Designing a minibinder for a DUF892 family protein

The target is a DUF892 family protein with this sequence: MKTANEIFFYELAAMQDLEHQARSILGLLIGTRIQDSTLKRIIEDMAHASERHSDRIDACLRHLGTAPLQTRSAPIRGVQDDFQVFLRTPHNDAVRDLYALNAAQRITKLAIAGYEHLTDWATTIAAVTCTQCLLKNLIEKTETSQQLRKLNQTLSEQLLATTT

The binder starts from this sequence: MRIRSRSDARDFVDGEGRDAYDEEYDRLEERRGEDMAGIYELAFRAAFRVFNSDDLSDDEKDDALDEIIDVSNDFYDLAYN

Every structure and every effect on binding described here comes from computation, not from an experiment.

The first trial is Phe75Ser, in the binder's fourth helix. The starting design has no reliably modelled position on the target, so we cannot say what Phe75 touches. For binding, is this variant an upgrade or a downgrade? A predicted downgrade. The variant cannot be placed reliably either, so no contact explains the result. The starting design remains the reference, the best design so far, on which the next swap is made.

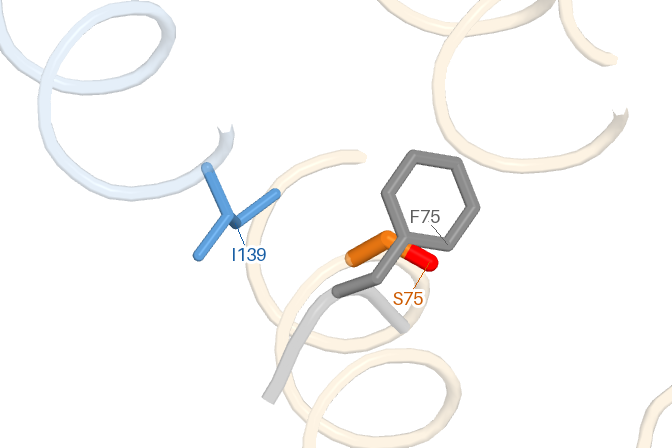
Phe75Ser near target Ile139, with the old side chain in gray, the new one in orange and the target residue in blue. Here and below, any dashes link polar atoms that lie close in one sampled model; only those that persist from model to model count as bonds in the text.

Met36Ala shortens a side chain in the binder's third helix, again with no known partners. Where does this variant stand relative to the reference? Behind it in predicted binding. Its placement is still uncertain, which leaves the cause open, and Met36 stays.

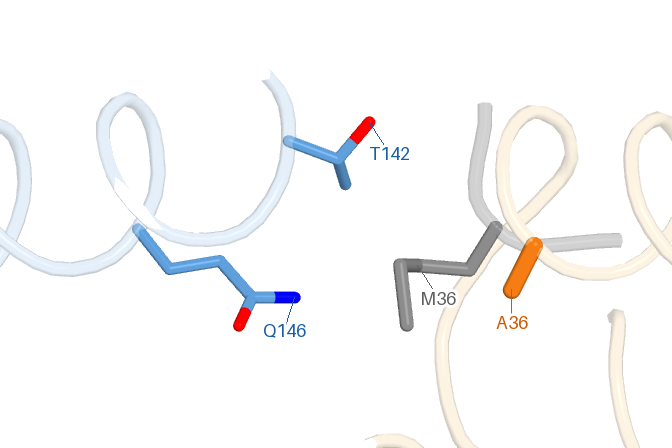
Met36Ala with target Thr142 and Gln146.

Asp35Asn changes the neighboring binder residue, whose contacts are equally unknown. Which binds more strongly, variant or reference? The variant is predicted to be stronger. The binder now takes a definite position, with Asn35 just grazing target Glu116. Replacing a carboxylate with a neutral amide of similar size plausibly removes repulsion from that glutamate. Asp35Asn is carried forward.

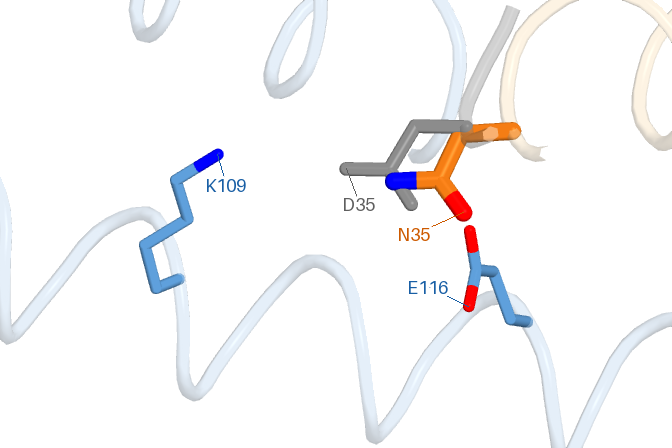
Asp35Asn with target Lys109 and Glu116.

Ile39Ala + Glu67Asn alters two binder helices. Ile39, in the third, rests against target Leu138, Ile139 and Thr142, while Glu67, in the fourth, lies against target Gln132. In which direction does binding move, if at all? Sharply downward in the prediction, and the binder no longer has a dependable position. Losing the isoleucine's hydrophobic contact is a likely cause, but the swaps come together and neither can be blamed alone. Both are dropped.

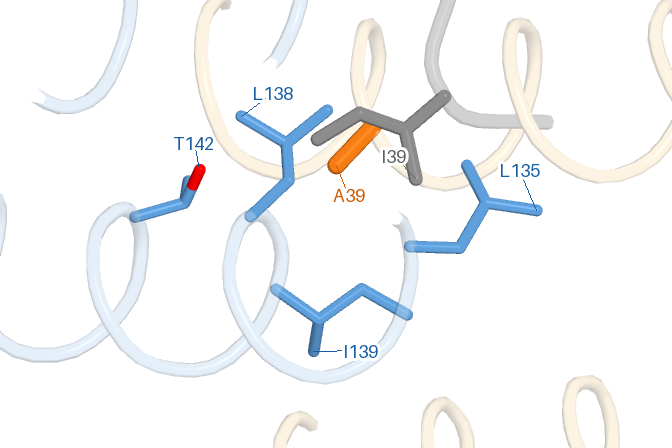
Ile39Ala with target Leu135, Leu138, Ile139 and Thr142.

Met1Arg changes the binder's first residue, which sits in a loop and has no lasting contact with the target. Would it compromise the binder's hold? Yes, the computed hold weakens, and the placement becomes uncertain. The contacts offer no explanation for this, and Met1 stays.

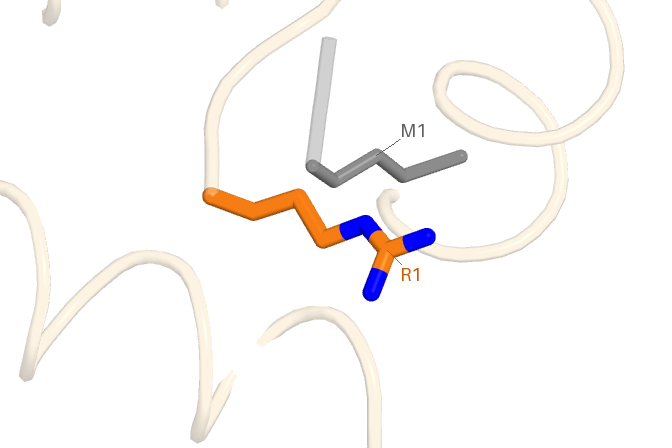
Met1Arg, with no target residue close enough to be drawn.

Arg49Phe replaces a residue in the binder's third helix that leans on target Thr123 and hydrogen bonds to its backbone. Is this an upgrade or a downgrade? A downgrade in modelled binding, with no trustworthy arrangement of the complex. A phenyl ring cannot donate that hydrogen bond, which may account for the loss. The reference is unchanged.

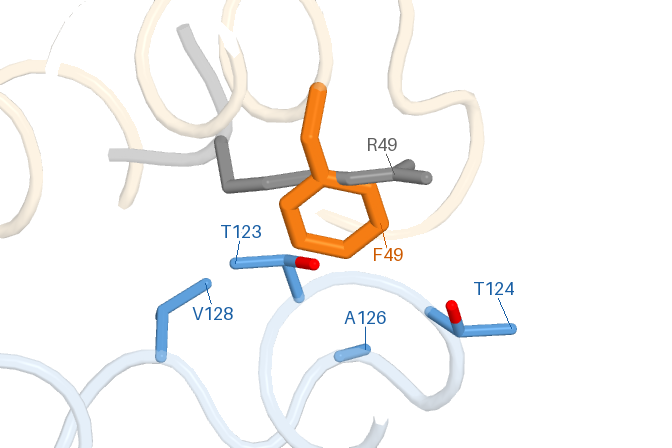
Arg49Phe with target Thr123, Thr124, Ala126 and Val128.

Asp74Arg reverses a charge in the binder's fourth helix, where the aspartate only brushes target Lys136. Where does that leave the variant? Ahead of the reference in predicted binding. Arg74 forms salt bridges with target Glu140 and Glu143 and lies against target Ile139, so the gain probably comes from offering a long, positive side chain to an acidic patch.

Other contacts shift too. Binder Glu67 gains a salt bridge to target Lys136, binder Arg49 reaches target Ala126, and binder Val71 meets target Ile139. Binder Ile39 leaves that isoleucine, and binder Ala64 loses a backbone hydrogen bond to target Gln132. Asp74Arg joins the reference.

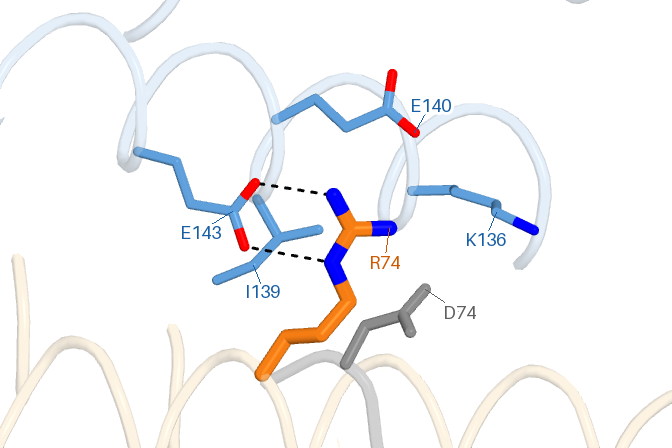
Asp74Arg with target Lys136, Ile139, Glu140 and Glu143.

Phe75Ser now returns in a binder where Phe75 sits against target Ile139. Which binds more strongly, variant or reference? Neither; they are predicted to be about equivalent. Serine hardly reaches Ile139, which suggests that the ring's contact is dispensable here, although the same swap set the starting design back. Phe75 is retained.

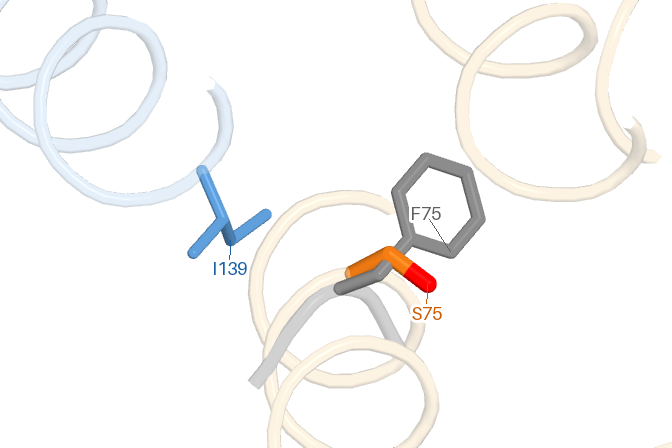
Phe75Ser with target Ile139.

Val50Met + Arg74Ile changes a valine in the binder's third helix that touches target Val128, along with the arginine that engages target Ile139, Glu140 and Glu143. Which way does binding go, if it moves? Steeply downward, by the computation, and the variant has no settled position. Isoleucine cannot form the arginine's salt bridges, a likely cost, though the longer methionine could also interfere. Neither swap is kept.

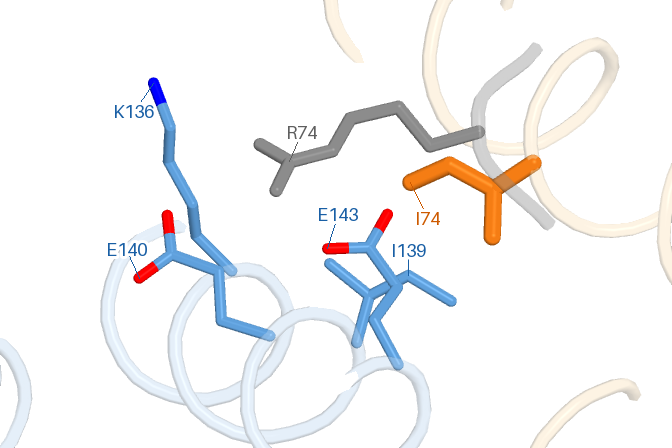
Arg74Ile, with the variant laid onto the earlier design's pose, beside target Lys136, Ile139, Glu140 and Glu143.

Consider Ala46Tyr + Leu56Ala. Ala46, in the binder's third helix, lightly touches target Thr123, Thr131 and Leu135, and Leu56, in a binder loop, rests on target Val128. Would the pair compromise the hold? Yes, the predicted hold is far weaker, and the binder cannot be placed with confidence. Tyrosine may be too large for the space, or the leucine's contact may be missed; this trial cannot separate the two. The reference stands.

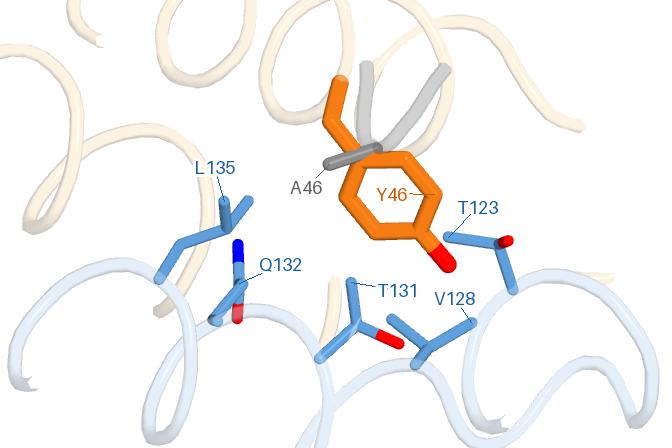
Ala46Tyr with target Thr123, Val128, Thr131, Gln132 and Leu135.

Ser53Asp adds a charge to a binder loop, where the serine skims target Val128. Is it an upgrade or a downgrade? Neither; the prediction is a sideways move. Asp53 makes fuller contact with that valine, but a carboxylate presumably gains little from a nonpolar neighbor. The swap is not adopted.

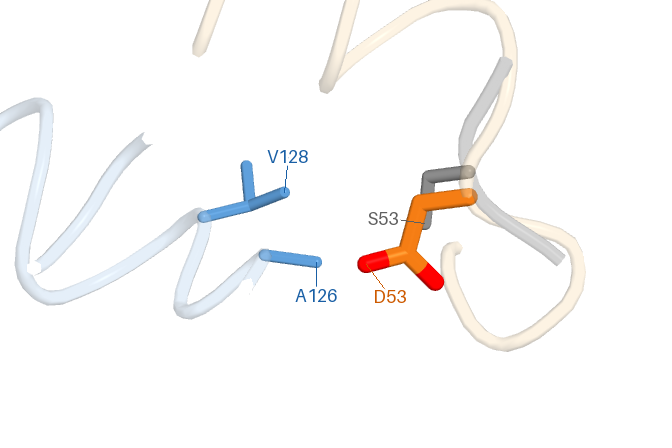
Ser53Asp with target Ala126 and Val128.

Gly38Leu puts a side chain at a spot in the binder's third helix that has no consistent target contact. Where does this variant stand? Ahead of the reference in computed binding. Leu38 settles against target Glu116. It may help by covering the nonpolar stem of the glutamate, and leucine also generally supports a helix better than glycine does. Gly38Leu is carried forward.

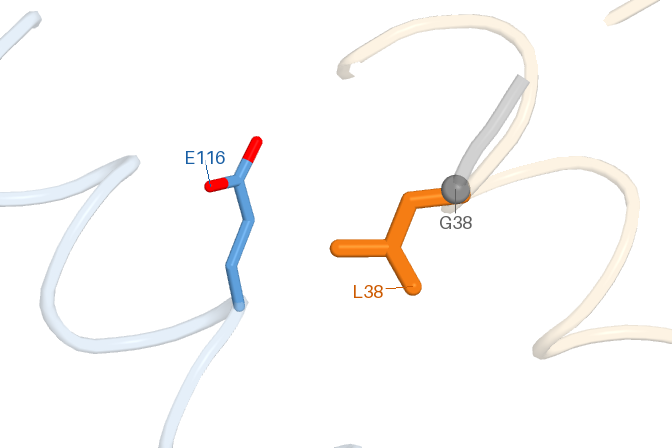
Gly38Leu with target Glu116.

Now take Leu42Phe + Leu78Ile. Leu42, in the binder's third helix, contacts target Thr119 and Asp120, and Leu78, in the fourth, contacts target Ile139, Thr142, Glu143 and Gln146. Does the variant or the reference bind more strongly? As modelled, they look about equal. Both positions keep their partners, while Phe42 adds target Glu116 and Leu138, and Ile78 adds a backbone hydrogen bond to target Gln146. However, binder Leu38 and Val50 part from target Glu116 and Val128, respectively, and binder Glu67 loses its salt bridge. Gains and losses may cancel, and both leucines stay.

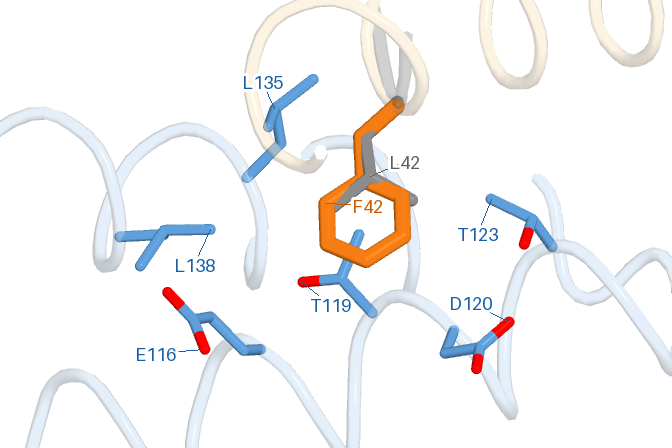
Leu42Phe with target Glu116, Thr119, Asp120, Thr123, Leu135 and Leu138.

Ser7Glu falls in the binder's first helix, at a residue with no regular target partner. Does binding move up, down or not at all? No real change is predicted. The glutamate finds no partner either, which probably explains the result, and Ser7 remains.

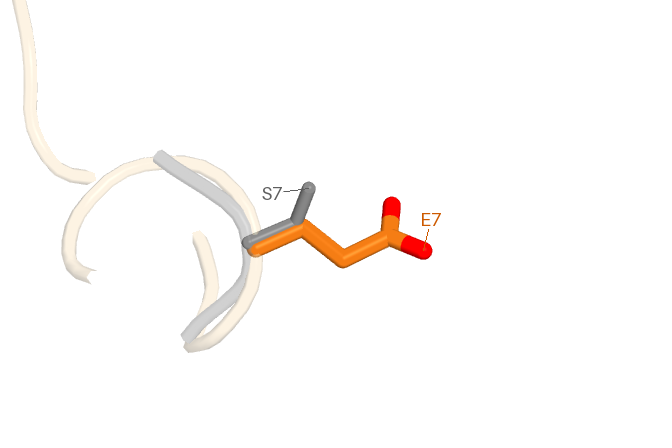
Ser7Glu, with no target residue near enough to show.

Val71Met lengthens a residue in the binder's fourth helix that nestles against target Leu135, Lys136 and Ile139. Would it compromise the hold? Unlikely; the hold is expected to stay about the same. Met71 keeps those partners and adds target Gln132, which also gains hydrogen bonds from binder Glu67 and the backbone of binder Ala64, though it loses its packing with that alanine. Binder Ile39 regains target Ile139 as binder Phe75 leaves it, and binder Asp70 loses a salt bridge to target Lys136. This looks like an even exchange, and the reference keeps Val71.

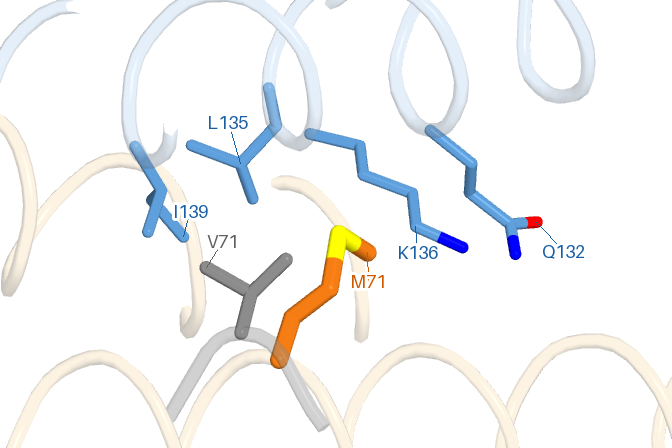
Val71Met with target Gln132, Leu135, Lys136 and Ile139.

Ala43Leu enlarges a residue in the binder's third helix that makes glancing contact with target Leu135. Upgrade or downgrade? Neither, according to the prediction. The leucine makes no more of that contact than alanine does, so its bulk seems to add little, and binder Asp70 loses its salt bridge to target Lys136. The swap is set aside.

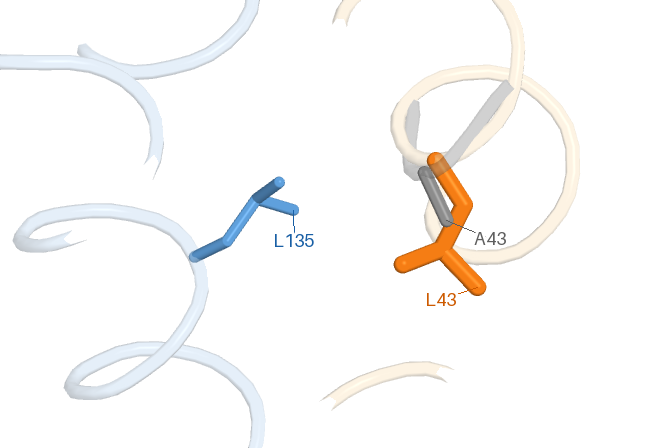
Ala43Leu with target Leu135.

In Arg49Asn + Ile69Val, the binder's outgoing arginine hydrogen bonds to the backbone of target Thr123 and Thr124 and touches target Ala126. Ile69, in the binder's fourth helix, has no persistent target contact. Where does the pair stand against the reference? Ahead in predicted binding. Asn49 preserves the bond to Thr123 and the contact with Ala126, while Val69 still has no partner. Binder Val50 lets go of target Val128, and binder Asp70 and Val71 lose their salt bridge and packing, respectively, with target Lys136. These contacts do not explain the gain, and neither swap can take sole credit. Both are carried forward.

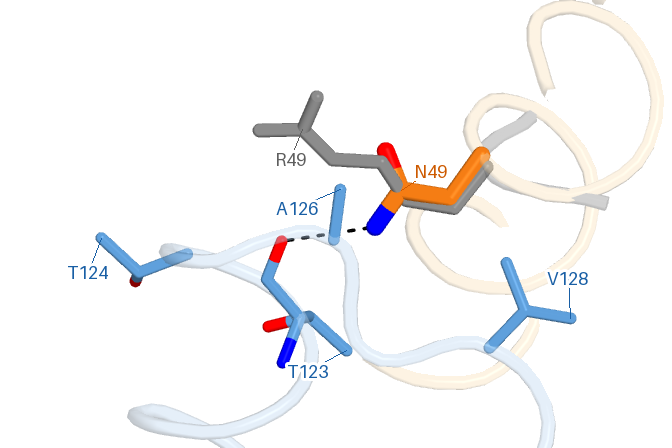
Arg49Asn with target Thr123, Thr124, Ala126 and Val128.

Val71Met comes up again on this new reference, where binder Val71 rests only on target Leu135. Which binds more strongly? The variant, in the prediction. Met71 spans target Gln132, Leu135 and Lys136. Binder Ile39 regains target Ile139, binder Glu67 hydrogen bonds to target Gln132, and binder Arg74 presses against target Glu140. Meanwhile, binder Ala64 slips off Gln132, and binder Leu78 loses Ile139 and a backbone hydrogen bond to target Gln146. Methionine's reach may matter more now because the valine it replaces covers less of the target than before. The swap is kept.

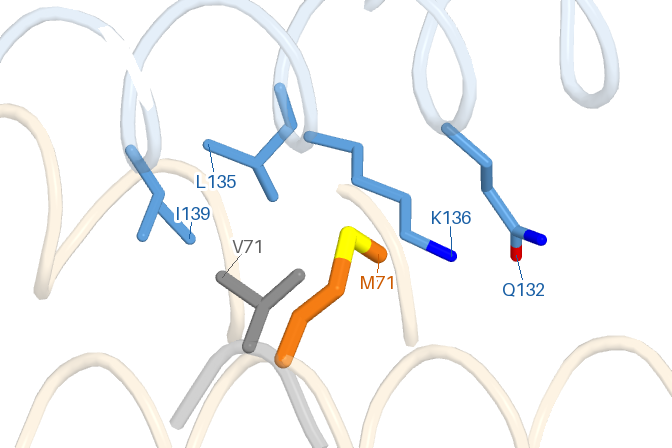
Val71Met beside target Gln132, Leu135, Lys136 and Ile139.

The best design overall carries Asp35Asn + Gly38Leu + Arg49Asn + Ile69Val + Val71Met + Asp74Arg. Its predicted binding is far better than that of the starting design, and its interface is modelled with confidence.

Its sequence is: MRIRSRSDARDFVDGEGRDAYDEEYDRLEERRGENMALIYELAFRAAFNVFNSDDLSDDEKDDALDEIVDMSNRFYDLAYN

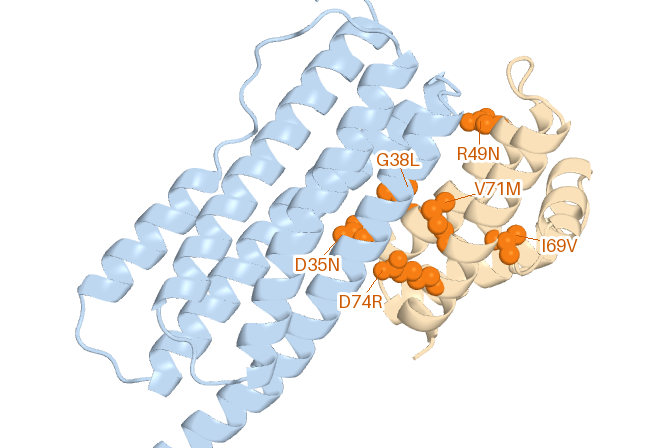
The whole final complex, with the target in pale blue, the binder in pale orange and the side chains that differ from the start as orange spheres.

So what does this target want from a binder? The predictions favor two helices that cover its nonpolar residues and complement the acidic ones around them. Along the binder's third helix, that means a neutral amide at position 35, which ends up hydrogen bonded to target Glu116, and a leucine at 38 against the same glutamate. Binder Ile39 covers target Leu138, Ile139 and Thr142, and binder Leu42 rests on target Thr119 and Asp120. Binder Arg45, never varied, forms a salt bridge with target Asp120 and hydrogen bonds to target Thr123 and Thr124. Binder position 49 appears to suit a side chain that can donate a hydrogen bond to the backbone of target Thr123.

Along the binder's fourth helix, the predictions favor a long, positive side chain at 74, facing target Glu140 and Glu143. They also favor a flexible, nonpolar methionine at 71, though its benefit appears only once binder Asn49 and Val69 are present. Binder Glu67 and Ile68 meet target Gln132, and binder Leu78 lies across target Thr142, Glu143 and Gln146.

The predictions argue against aspartate at binder positions 35 and 74, near the target's glutamates, and against phenylalanine at 49. Shrinking 39, placing a large ring at 46 and making 74 nonpolar also look risky, although each is seen only alongside another swap. Added contacts alone do not ensure better predicted binding, and a swap that changes little in one design can help once other positions have changed.